Designing a minibinder against a single-stranded DNA binding protein

The target is a single-stranded DNA binding protein, or possibly one domain of it. The site is a stretch of strands and loops bordered by short helices, where hydrophobic side chains lie among charged ones. The binder is a helical miniprotein of 92 residues.

Target sequence: MARTLRVFDNDPDARPKVYSSDFVGRFRAGMQINNRPVALKAWRITTGDPDVGKAVAELYGGTPEEWETTKDDALQVLTDADAIKVVVDGPDAVSFRMALYGMTGKPIHACDGVEFIDTEDPRVGQPCGCPQTLQERKAAAKAGHGPKPDQRVEFRLADDPELGKFRLMTGSWEFMKSIETVWRELEAVGGRALCTLRLELVEFTTKSGIDVSYRKPVLQVHGRVPEDIDAAIPSLSKFAEEPPF

Starting binder: EDFFYDSREFRFIQKARKQFTDFFEEHGINPYQVFNILMGFFFGIDREEIEDFVDLMSELFRKYPEFRERFIALFRQFFGNFSFLDFLLKIR

Folding the sequences together gives this model.
């Protein structure tokens, strides 16, 4: 039986929320291709926790609803927000690899562009054999022989930092071109950064005459997170930085 | 391990690979190239990858009307009346 504080029995909203260090939700960028005005222009957020879904909907609009998935995050919220303020905890929260996924959904190739990097792969540290130019890398990926970008951003919501950590995953070659600038800006902040995670509208017409409208993820670094937001984030990192003994 | 992409879209791509591999091989079409263009379309979200998908599907739909019917039927099975179906129907 878990022990509880009876001080909260008649005031449950005062009870601190318990959030894991694991991810409570995922941001997903959608693509819309039609001749109609953009219908989905905003972040789609998925979660397995109904309380997270409710909190996201209160902050950004939409309603938690079920969606079909084999993952444990079976609720989605189609929000009204295309730009959300987030807290990014240093450059390590923005990760990059090149990956090729096999039929099982597991990576059969994971590298940094030069060497294999998966510690479970006996080839780790060996040259990956990937082509040297960006154009050749894209061609190899298109042909099914080479990996694509596999980029991840870990963050908390600035509007509710205690809710937990969220993750965005993107395979965009354009996002890859921005990563070194993002890393330098996050390093320059030297701590938790206030950022905007934005869906930027892109419109074009294909060579065959089909109009396309889609949104691409962009991470904008602003500076140090305000002190009140920083104080609201669980303090596990403080113990990791300076052990009390 | 966390998969890179949404499982419904990835399951569609896996199912399409399985269902159409013999068709692609029979017609001299590289099935891995087809499936990686599908991966780029659903998960890459760059202009070039969208153009690659449109180019491939236009060629296949024009050359093989039965493939078009089967591909759209499979797509509808996974996504129903999602907005991507309207886009797919415009490809000639």
């Amino acid at each position: 039986m878990a022990r509880t504080l009876r001080v909260f029995d008649n005031d449950p909203d005062a009870r601190p929320k318990v959030y894991s260090s694991d991810f409570v939700g995922r941001f997903r960028a959608g693509m819309q291709i039609n001749n109609r005005p953009v219908a989905l222009k905003a972040w789609r957020i998925t979660t397995g926790d109904p309380d997270v879904g409710k909190a996201v909907a209160e902050l950004y609009g939409g309603t938690p609803e079920e969606w079909e998935t084999t993952k444990d995050d079976a609720l989605q919220v189609l929000t009204d927000a295309d730009a959300i303020k987030v807290v990014v905890d240093g450059p390590d929260a923005v990760s990059f690899r090149m990956a090729l996924y096999g039929m099982t959904g597991k990576p059969i190739h994971a590298c940094d562009g030069v060497e294999f990097i998966d510690t479970e792969d006996p080839r780790v540290g060996q040259p990956c054999g990937c082509p040297q130019t960006l154009q050749e890398r894209k061609a190899a990926a298109k042909a099914g022989h080479g990996p694509k970008p596999d980029q991840r951003v870990e963050f908390r919501l600035a509007d509710d930092p205690e809710l937990g950590k969220f993750r965005l995953m993107t395979g965009s070659w354009e996002f890859m071109k921005s990563i070194e600038t993002v890393w330098r800006e996050l390093e320059a902040v030297g701590g938790r950064a206030l950022c905007t995670l934005r869906l930027e509208l892109v419109e074009f017409t294909t060579k065959s005459g089909i109009d396309v409208s889609y949104r691409k993820p962009v991470l904008q670094v602003h500076g140090r997170v305000p002190e009140d937001i920083d104080a609201a984030i669980p303090s596990l990192s403080k113990f990791a930085e300076e052990p009390p003994f | 391990e966390d998969f890179f992409y949404d499982s419904r879209e990835f399951r569609f791509i896996q199912k399409a690979r399985k269902q159409f591999t013999d068709f692609f091989e029979e017609h001299g079409i590289n099935p891995y190239q087809v499936f990686n263009i599908l991966m780029g379309f659903f998960f890459g979200i760059d202009r070039e990858e969208i153009e690659d998908f449109v180019d491939l599907m236009s060629e296949l739909f024009r050359k093989y009307p039965e493939f078009r019917e089967r591909f759209i039927a499979l797509f509808r099975q996974f996504f129903g009346n999602f907005s991507f179906l309207d886009f797919l129907l415009k490809i000639r």

All structures here are computed, and so is every verdict on whether binding rises, falls or holds; nothing is measured. Each trial alters the baseline, the best design so far. Substituted positions always belong to the binder, and the residues they touch belong to the target.

1. What happens with D to T at position 46 and V to I at position 54? D46, in a loop, hydrogen bonds to S172 and the backbone of W173, while helical V54 only grazes T206, S208 and I210. Predicted affinity is far lower, and the start remains the baseline. No reliable pose emerges. Threonine may be unable to reproduce the carboxylate's hydrogen bonds, though I54 could share the blame.

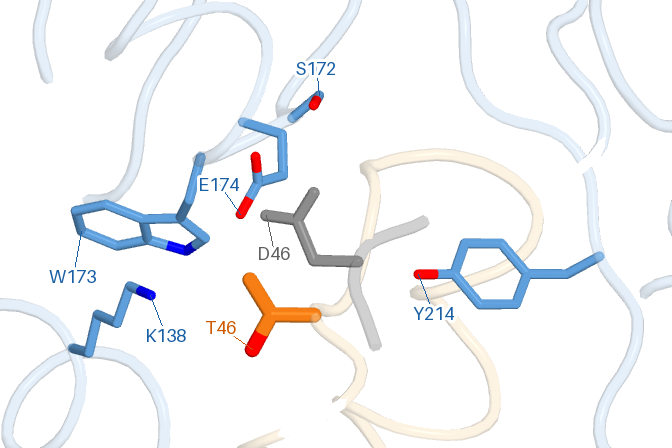
D to T at position 46 near target S172, W173 and E174, with the old side chain gray, the new one orange and target residues blue. The close-ups each come from a single predicted structure, whose polar contacts are dashed; the description keeps to bonds found in a majority of the models.

2. How does the binder respond to F to Y at positions 3 and 4, with R to Q at position 17? In the opening loop, F3 rests on K71 and F4 on Y101 and M169; R17, in the first helix, lies against M103. The modelled interaction gets stronger, and all three are carried forward. Y3 moves to K106 and P107, Y4 retains M169, and Q17 retains M103. The binder also gains packing on target T104, G30 and I33, so the benefit may come from a better overall seating.

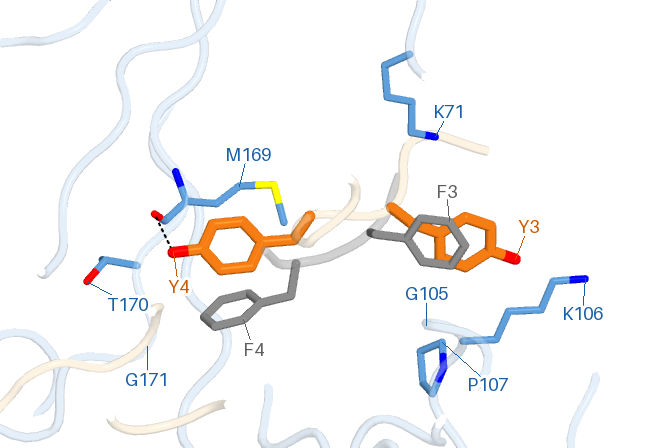
F to Y at positions 3 and 4, with target K71, K106, P107 and M169.

3. What about Y to F at position 3, Y to D at position 32 and N to Q at position 36? Y3 touches K106 and P107. In the second helix, Y32 covers M103 and G144, and N36 hydrogen bonds with A141 and K148. Computed binding drops sharply, and the baseline stands. The complex cannot be placed with confidence. A charge beside the target's methionine is a plausible cost, but the three effects cannot be separated.

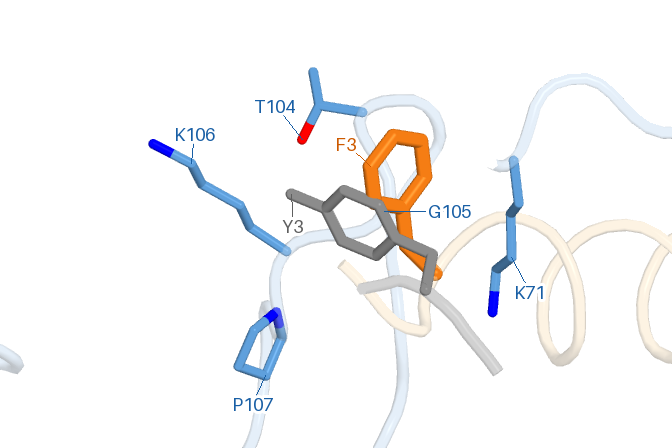
Y to F at position 3, with target K71, K106 and P107.

4. Where do Y to L at position 4 and F to R at position 35 lead? Y4 leans on M169, and F35, in the second helix, spreads over Y101, G102 and M103. Predicted affinity is lower, so neither is kept. L4 packs against Y101 and M169, whereas R35 trades the ring's broad packing for a hydrogen bond to the Y101 backbone. That trade seems the likelier cause, particularly as binder Y32 also loses hold of M103.

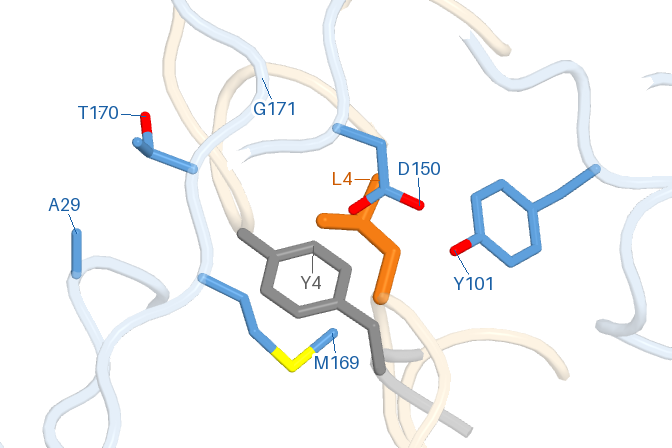
Y to L at position 4, with target Y101 and M169.

5. Suppose we make Y to M at position 4, D to E at position 6 and E to M at position 9? Y4 sits on M169, loop residue D6 hydrogen bonds with T69 and T70 and packs on K71, and helical E9 brushes I33. The modelled interaction gets much weaker, and the baseline is unchanged. The binder shifts: M4 has no lasting partner, E6 hardly reaches T69, and the first helix loses packing on T104, G105 and E68. M9 does meet I33, apparently too little to repay the loosened loop.

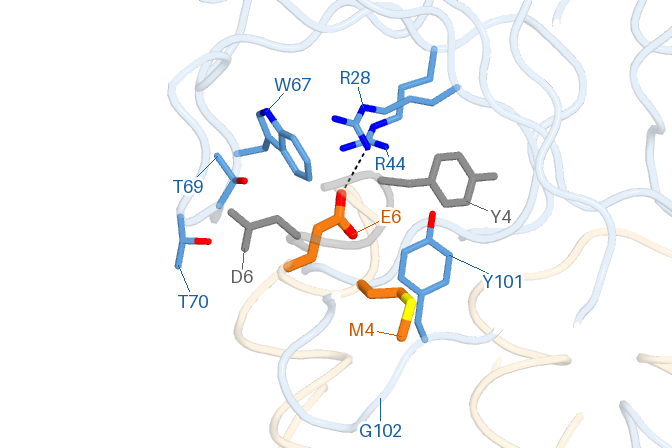
D to E at position 6 and Y to M at position 4, with target T69, T70 and Y101.

6. What follows from Y to D at position 32, F to P at position 42 and F to I at position 84? All three rings are in helices: Y32 lies on M103 and G144, F42 on I33, and F84 on M31 and I33. Computed binding goes down steeply, and the variant is set aside with no trustworthy pose. D32 again accompanies a large loss, but proline may also disrupt the second helix.

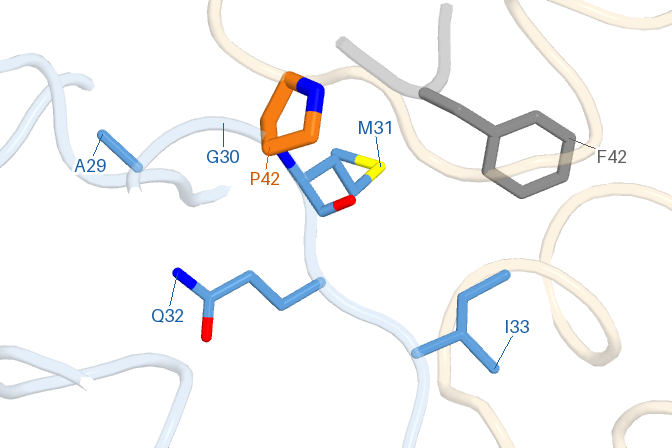
F to P at position 42, with the designs superimposed beside target M31, Q32 and I33.

7. And R to P at position 8 with D to N at position 52? R8, early in the first helix, scarcely meets E68; D52, in the third, forms a salt bridge with K142. Predicted affinity is higher, and this becomes the baseline. P8 packs against W67, and N52 stays on K142 without the charge pairing. Proline is often tolerated in a helix's first turn and fits well against aromatic rings, which may outweigh the lost salt bridges, including those from binder D2 to target R26 and R167.

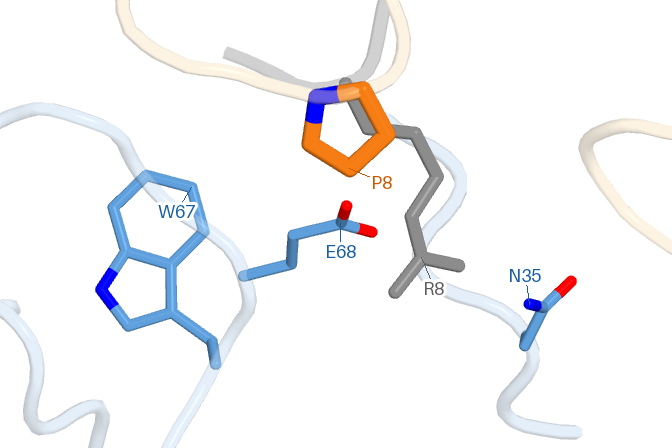
R to P at position 8, with target W67 and E68.

8. What do I to V at position 37, I to Y at position 45 and E to L at position 51 do? Helical I37 skims K142 and K148, and loop residue I45 touches A29, G30 and Y214. E51, in the third helix, packs on F204 and T206 and hydrogen bonds to the K207 backbone. Computed binding is about the same, so the baseline stays. V37 remains peripheral, Y45 gives up Y214 but hydrogen bonds to the A29 backbone, and L51 keeps only F204. Gains and losses may cancel.

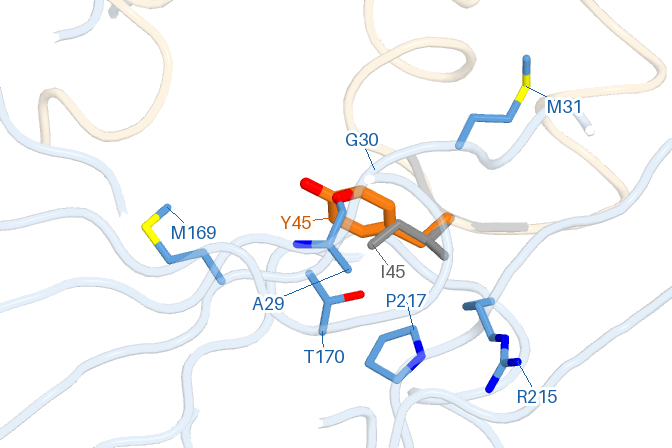
I to Y at position 45, with target A29, G30 and M31.

9. How do Y to F at position 5, F to Y at position 42 and E to L at position 48 fare? Y5, in the opening loop, contacts K71 and G105, and F42 lightly touches M31 and I33. E48, in the third helix, packs on W173 and forms a salt bridge with K138. Predicted affinity falls a long way, and none is retained. Without a dependable pose the cause is uncertain, though leucine cannot pair with the lysine's charge.

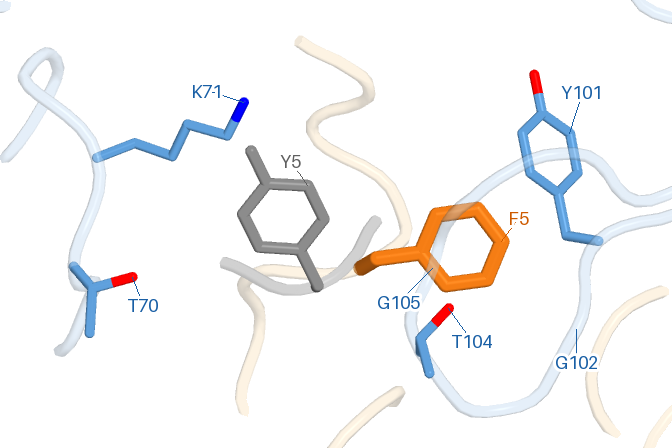
Y to F at position 5, with target T70, K71 and G105.

10. What comes of M to W at position 39 and E to H at position 51? M39, in the second helix, just reaches Y101, while E51 engages F204, T206 and K207. The modelled interaction is far weaker, leaving the baseline in place. No convincing arrangement is found. Since leucine at 51 was tolerated in trial 8, crowding by tryptophan is a reasonable suspicion, although histidine is not cleared.

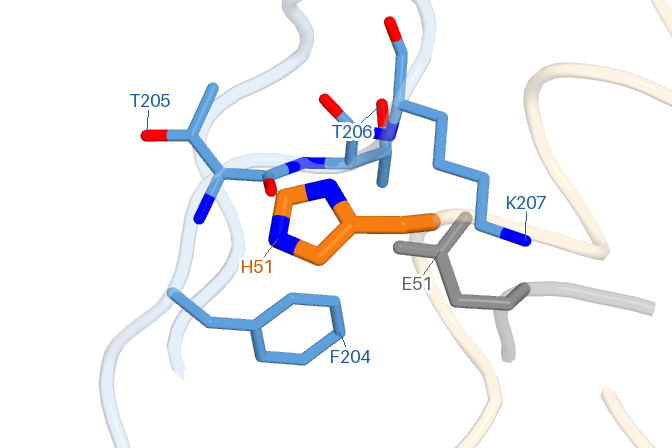
E to H at position 51, with the designs superimposed beside target F204, T206 and K207.

11. What is the effect of E to H at position 49 and F to Y at position 84? E49, in the third helix, forms a salt bridge with K148 and a hydrogen bond with W173; F84 rests on M31 and I33. Computed binding goes up, and both join the baseline. H49 packs on K148 and W173 and hydrogen bonds to the G171 backbone, while Y84 only brushes M31. A ring that both packs and hydrogen bonds may suit this spot better than a charge, although histidine is not tested alone.

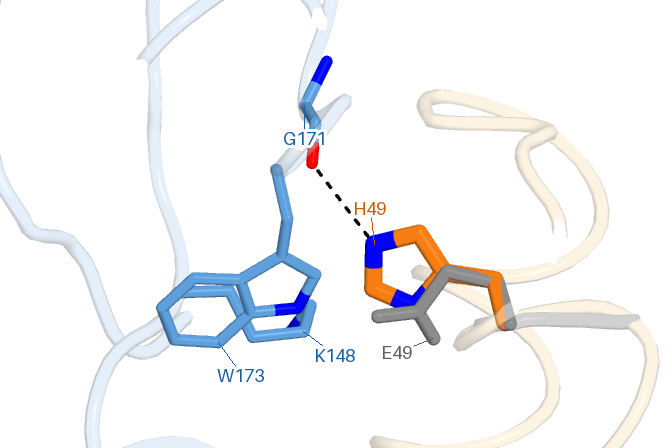
E to H at position 49, with target K148, G171 and W173.

12. What if we make N to Q at position 36 and I to G at position 45? N36 hydrogen bonds to K148 and the backbones of A141 and G146, and I45 lies against Y214. Predicted affinity is much lower, and we keep the baseline. Q36 still holds K148 but switches to the Y101 backbone, G45 all but leaves Y214, and binder F35 loses its packing on Y101. The longer amide probably disturbs a close fit, while glycine removes hydrophobic cover and loosens the loop.

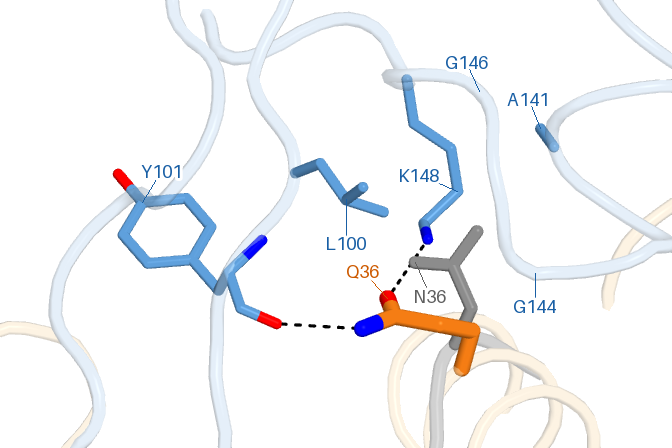
N to Q at position 36, with target Y101, A141, G146 and K148.

13. How about E to D at position 1, I to V at position 37 and N to D at position 52? Terminal E1 pairs with R167, I37 grazes K142, and N52 packs on that lysine. The modelled interaction is essentially unchanged, and so is the baseline. D1 forms salt bridges with R152 and R167, and V37 and D52 both lie on K142. Restoring D52 at no evident cost hints that proline drove the gain in trial 7.

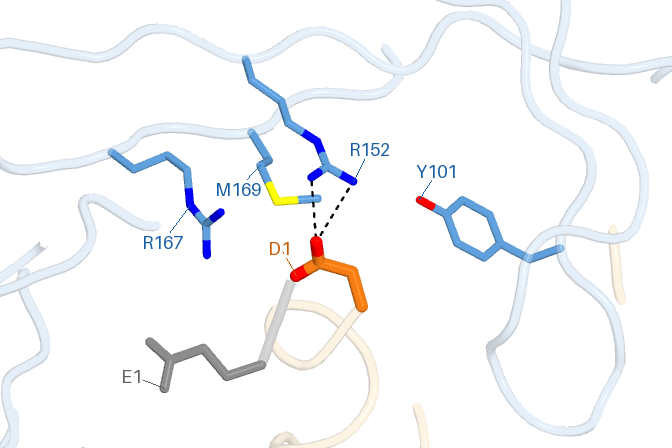
E to D at position 1, with the designs superimposed beside target R152 and R167.

14. Where do F to L at position 41 and S to P at position 83 take us? F41, in the second helix, has no persistent target partner, and S83, in the fifth, skirts M31, Q32 and I33. Computed binding holds roughly level, and neither is adopted. Neither new residue makes steady contact, so these positions probably contribute little directly.

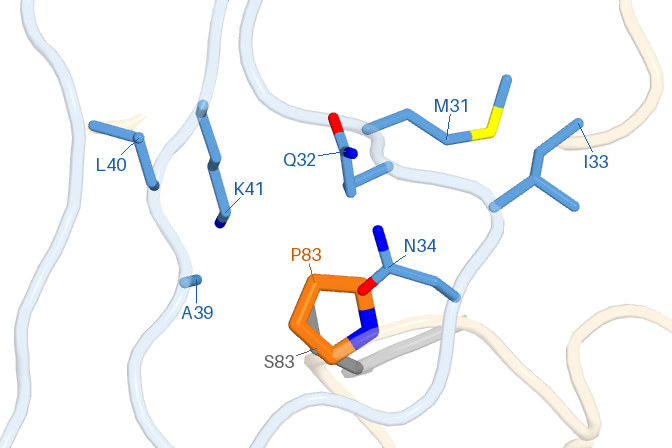
S to P at position 83, with target M31, Q32 and I33.

15. What happens with E to S at position 1, Y to F at position 3 and Y to M at position 32? E1 forms a salt bridge with R167, Y3 by now has no stable partner, and Y32 sits on M103. The modelled interaction gets stronger, giving a new baseline. S1 hydrogen bonds to R167 through its backbone, F3 settles on R26 and M169, and M32 reaches both L100 and M103. Added nonpolar packing is the likely reason. It also suggests that F3 was not the main trouble in trial 3.

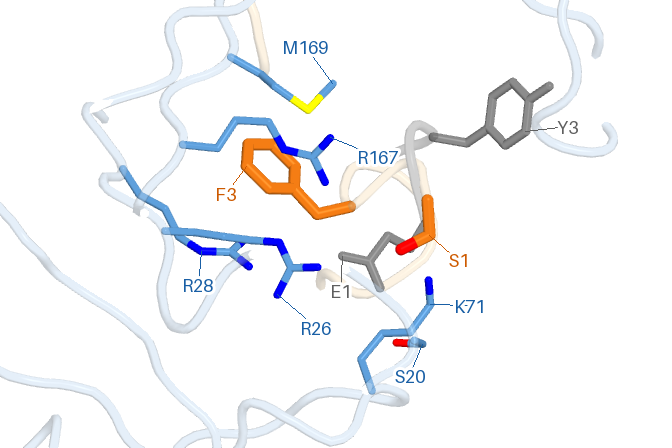
Y to F at position 3 and E to S at position 1, with the designs superimposed beside target R26, R167 and M169.

16. And F to M at position 3 with F to Y at position 35? F3 lies on R26 and M169, and F35 on Y101, G102 and M103. Predicted affinity is far lower, and the baseline stands. The binder adopts a different pose, with M3 on H145 and Y35 out of steady contact. There may be no room for a hydroxyl at 35, though losing the ring at 3 could also matter.

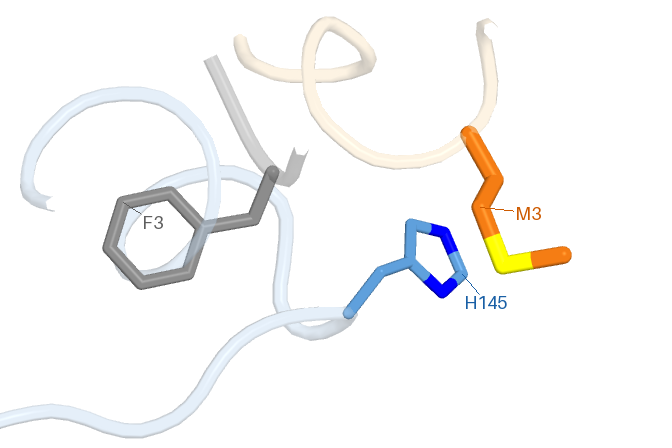
F to M at position 3, with the designs superimposed beside target H145.

The best design is that of trial 15, with a confidently modelled interface and predicted affinity far above the start. It differs by S1, Y4, P8, Q17, M32, H49, N52 and Y84.

Final binder: SDFYYDSPEFRFIQKAQKQFTDFFEEHGINPMQVFNILMGFFFGIDREHIENFVDLMSELFRKYPEFRERFIALFRQFFGNFSYLDFLLKIR

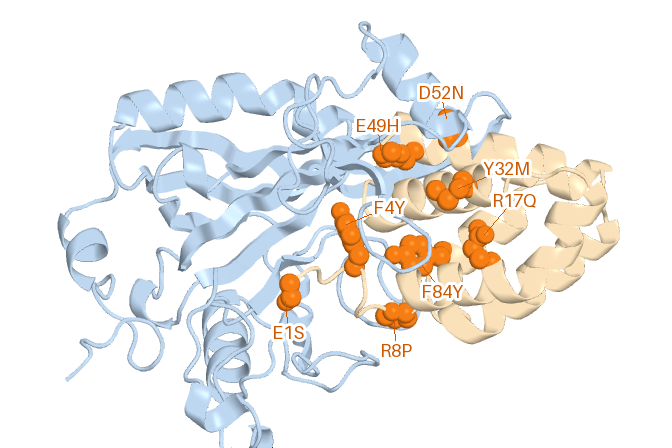
The final complex, with the target pale blue, the binder pale orange and side chains that differ from the start as orange spheres.

What does this target want from a binder? The predictions favor nonpolar cover over target L100, Y101, M103 and M169, supplied by rings at binder positions 3, 4 and 35 and methionine at 32. They favor proline at 8 against target W67, histidine at 49 against K148 and W173, and a substantial hydrophobic side chain at 45 near Y214. Short polar side chains at 6, 36 and 46 appear to provide closely fitted hydrogen bonds, and glutamate at 48 is worth keeping beside target K138. Binder positions 37, 41, 52 and 83 seem more forgiving, and several salt bridges look dispensable.

The predictions argue against charge at 32 or 35, a hydroxyl at 35, longer side chains at 6 or 36, threonine at 46, glycine at 45, and tryptophan at 39 or proline at 42 in the second helix. Because every trial combines substitutions, each of these preferences remains an inference.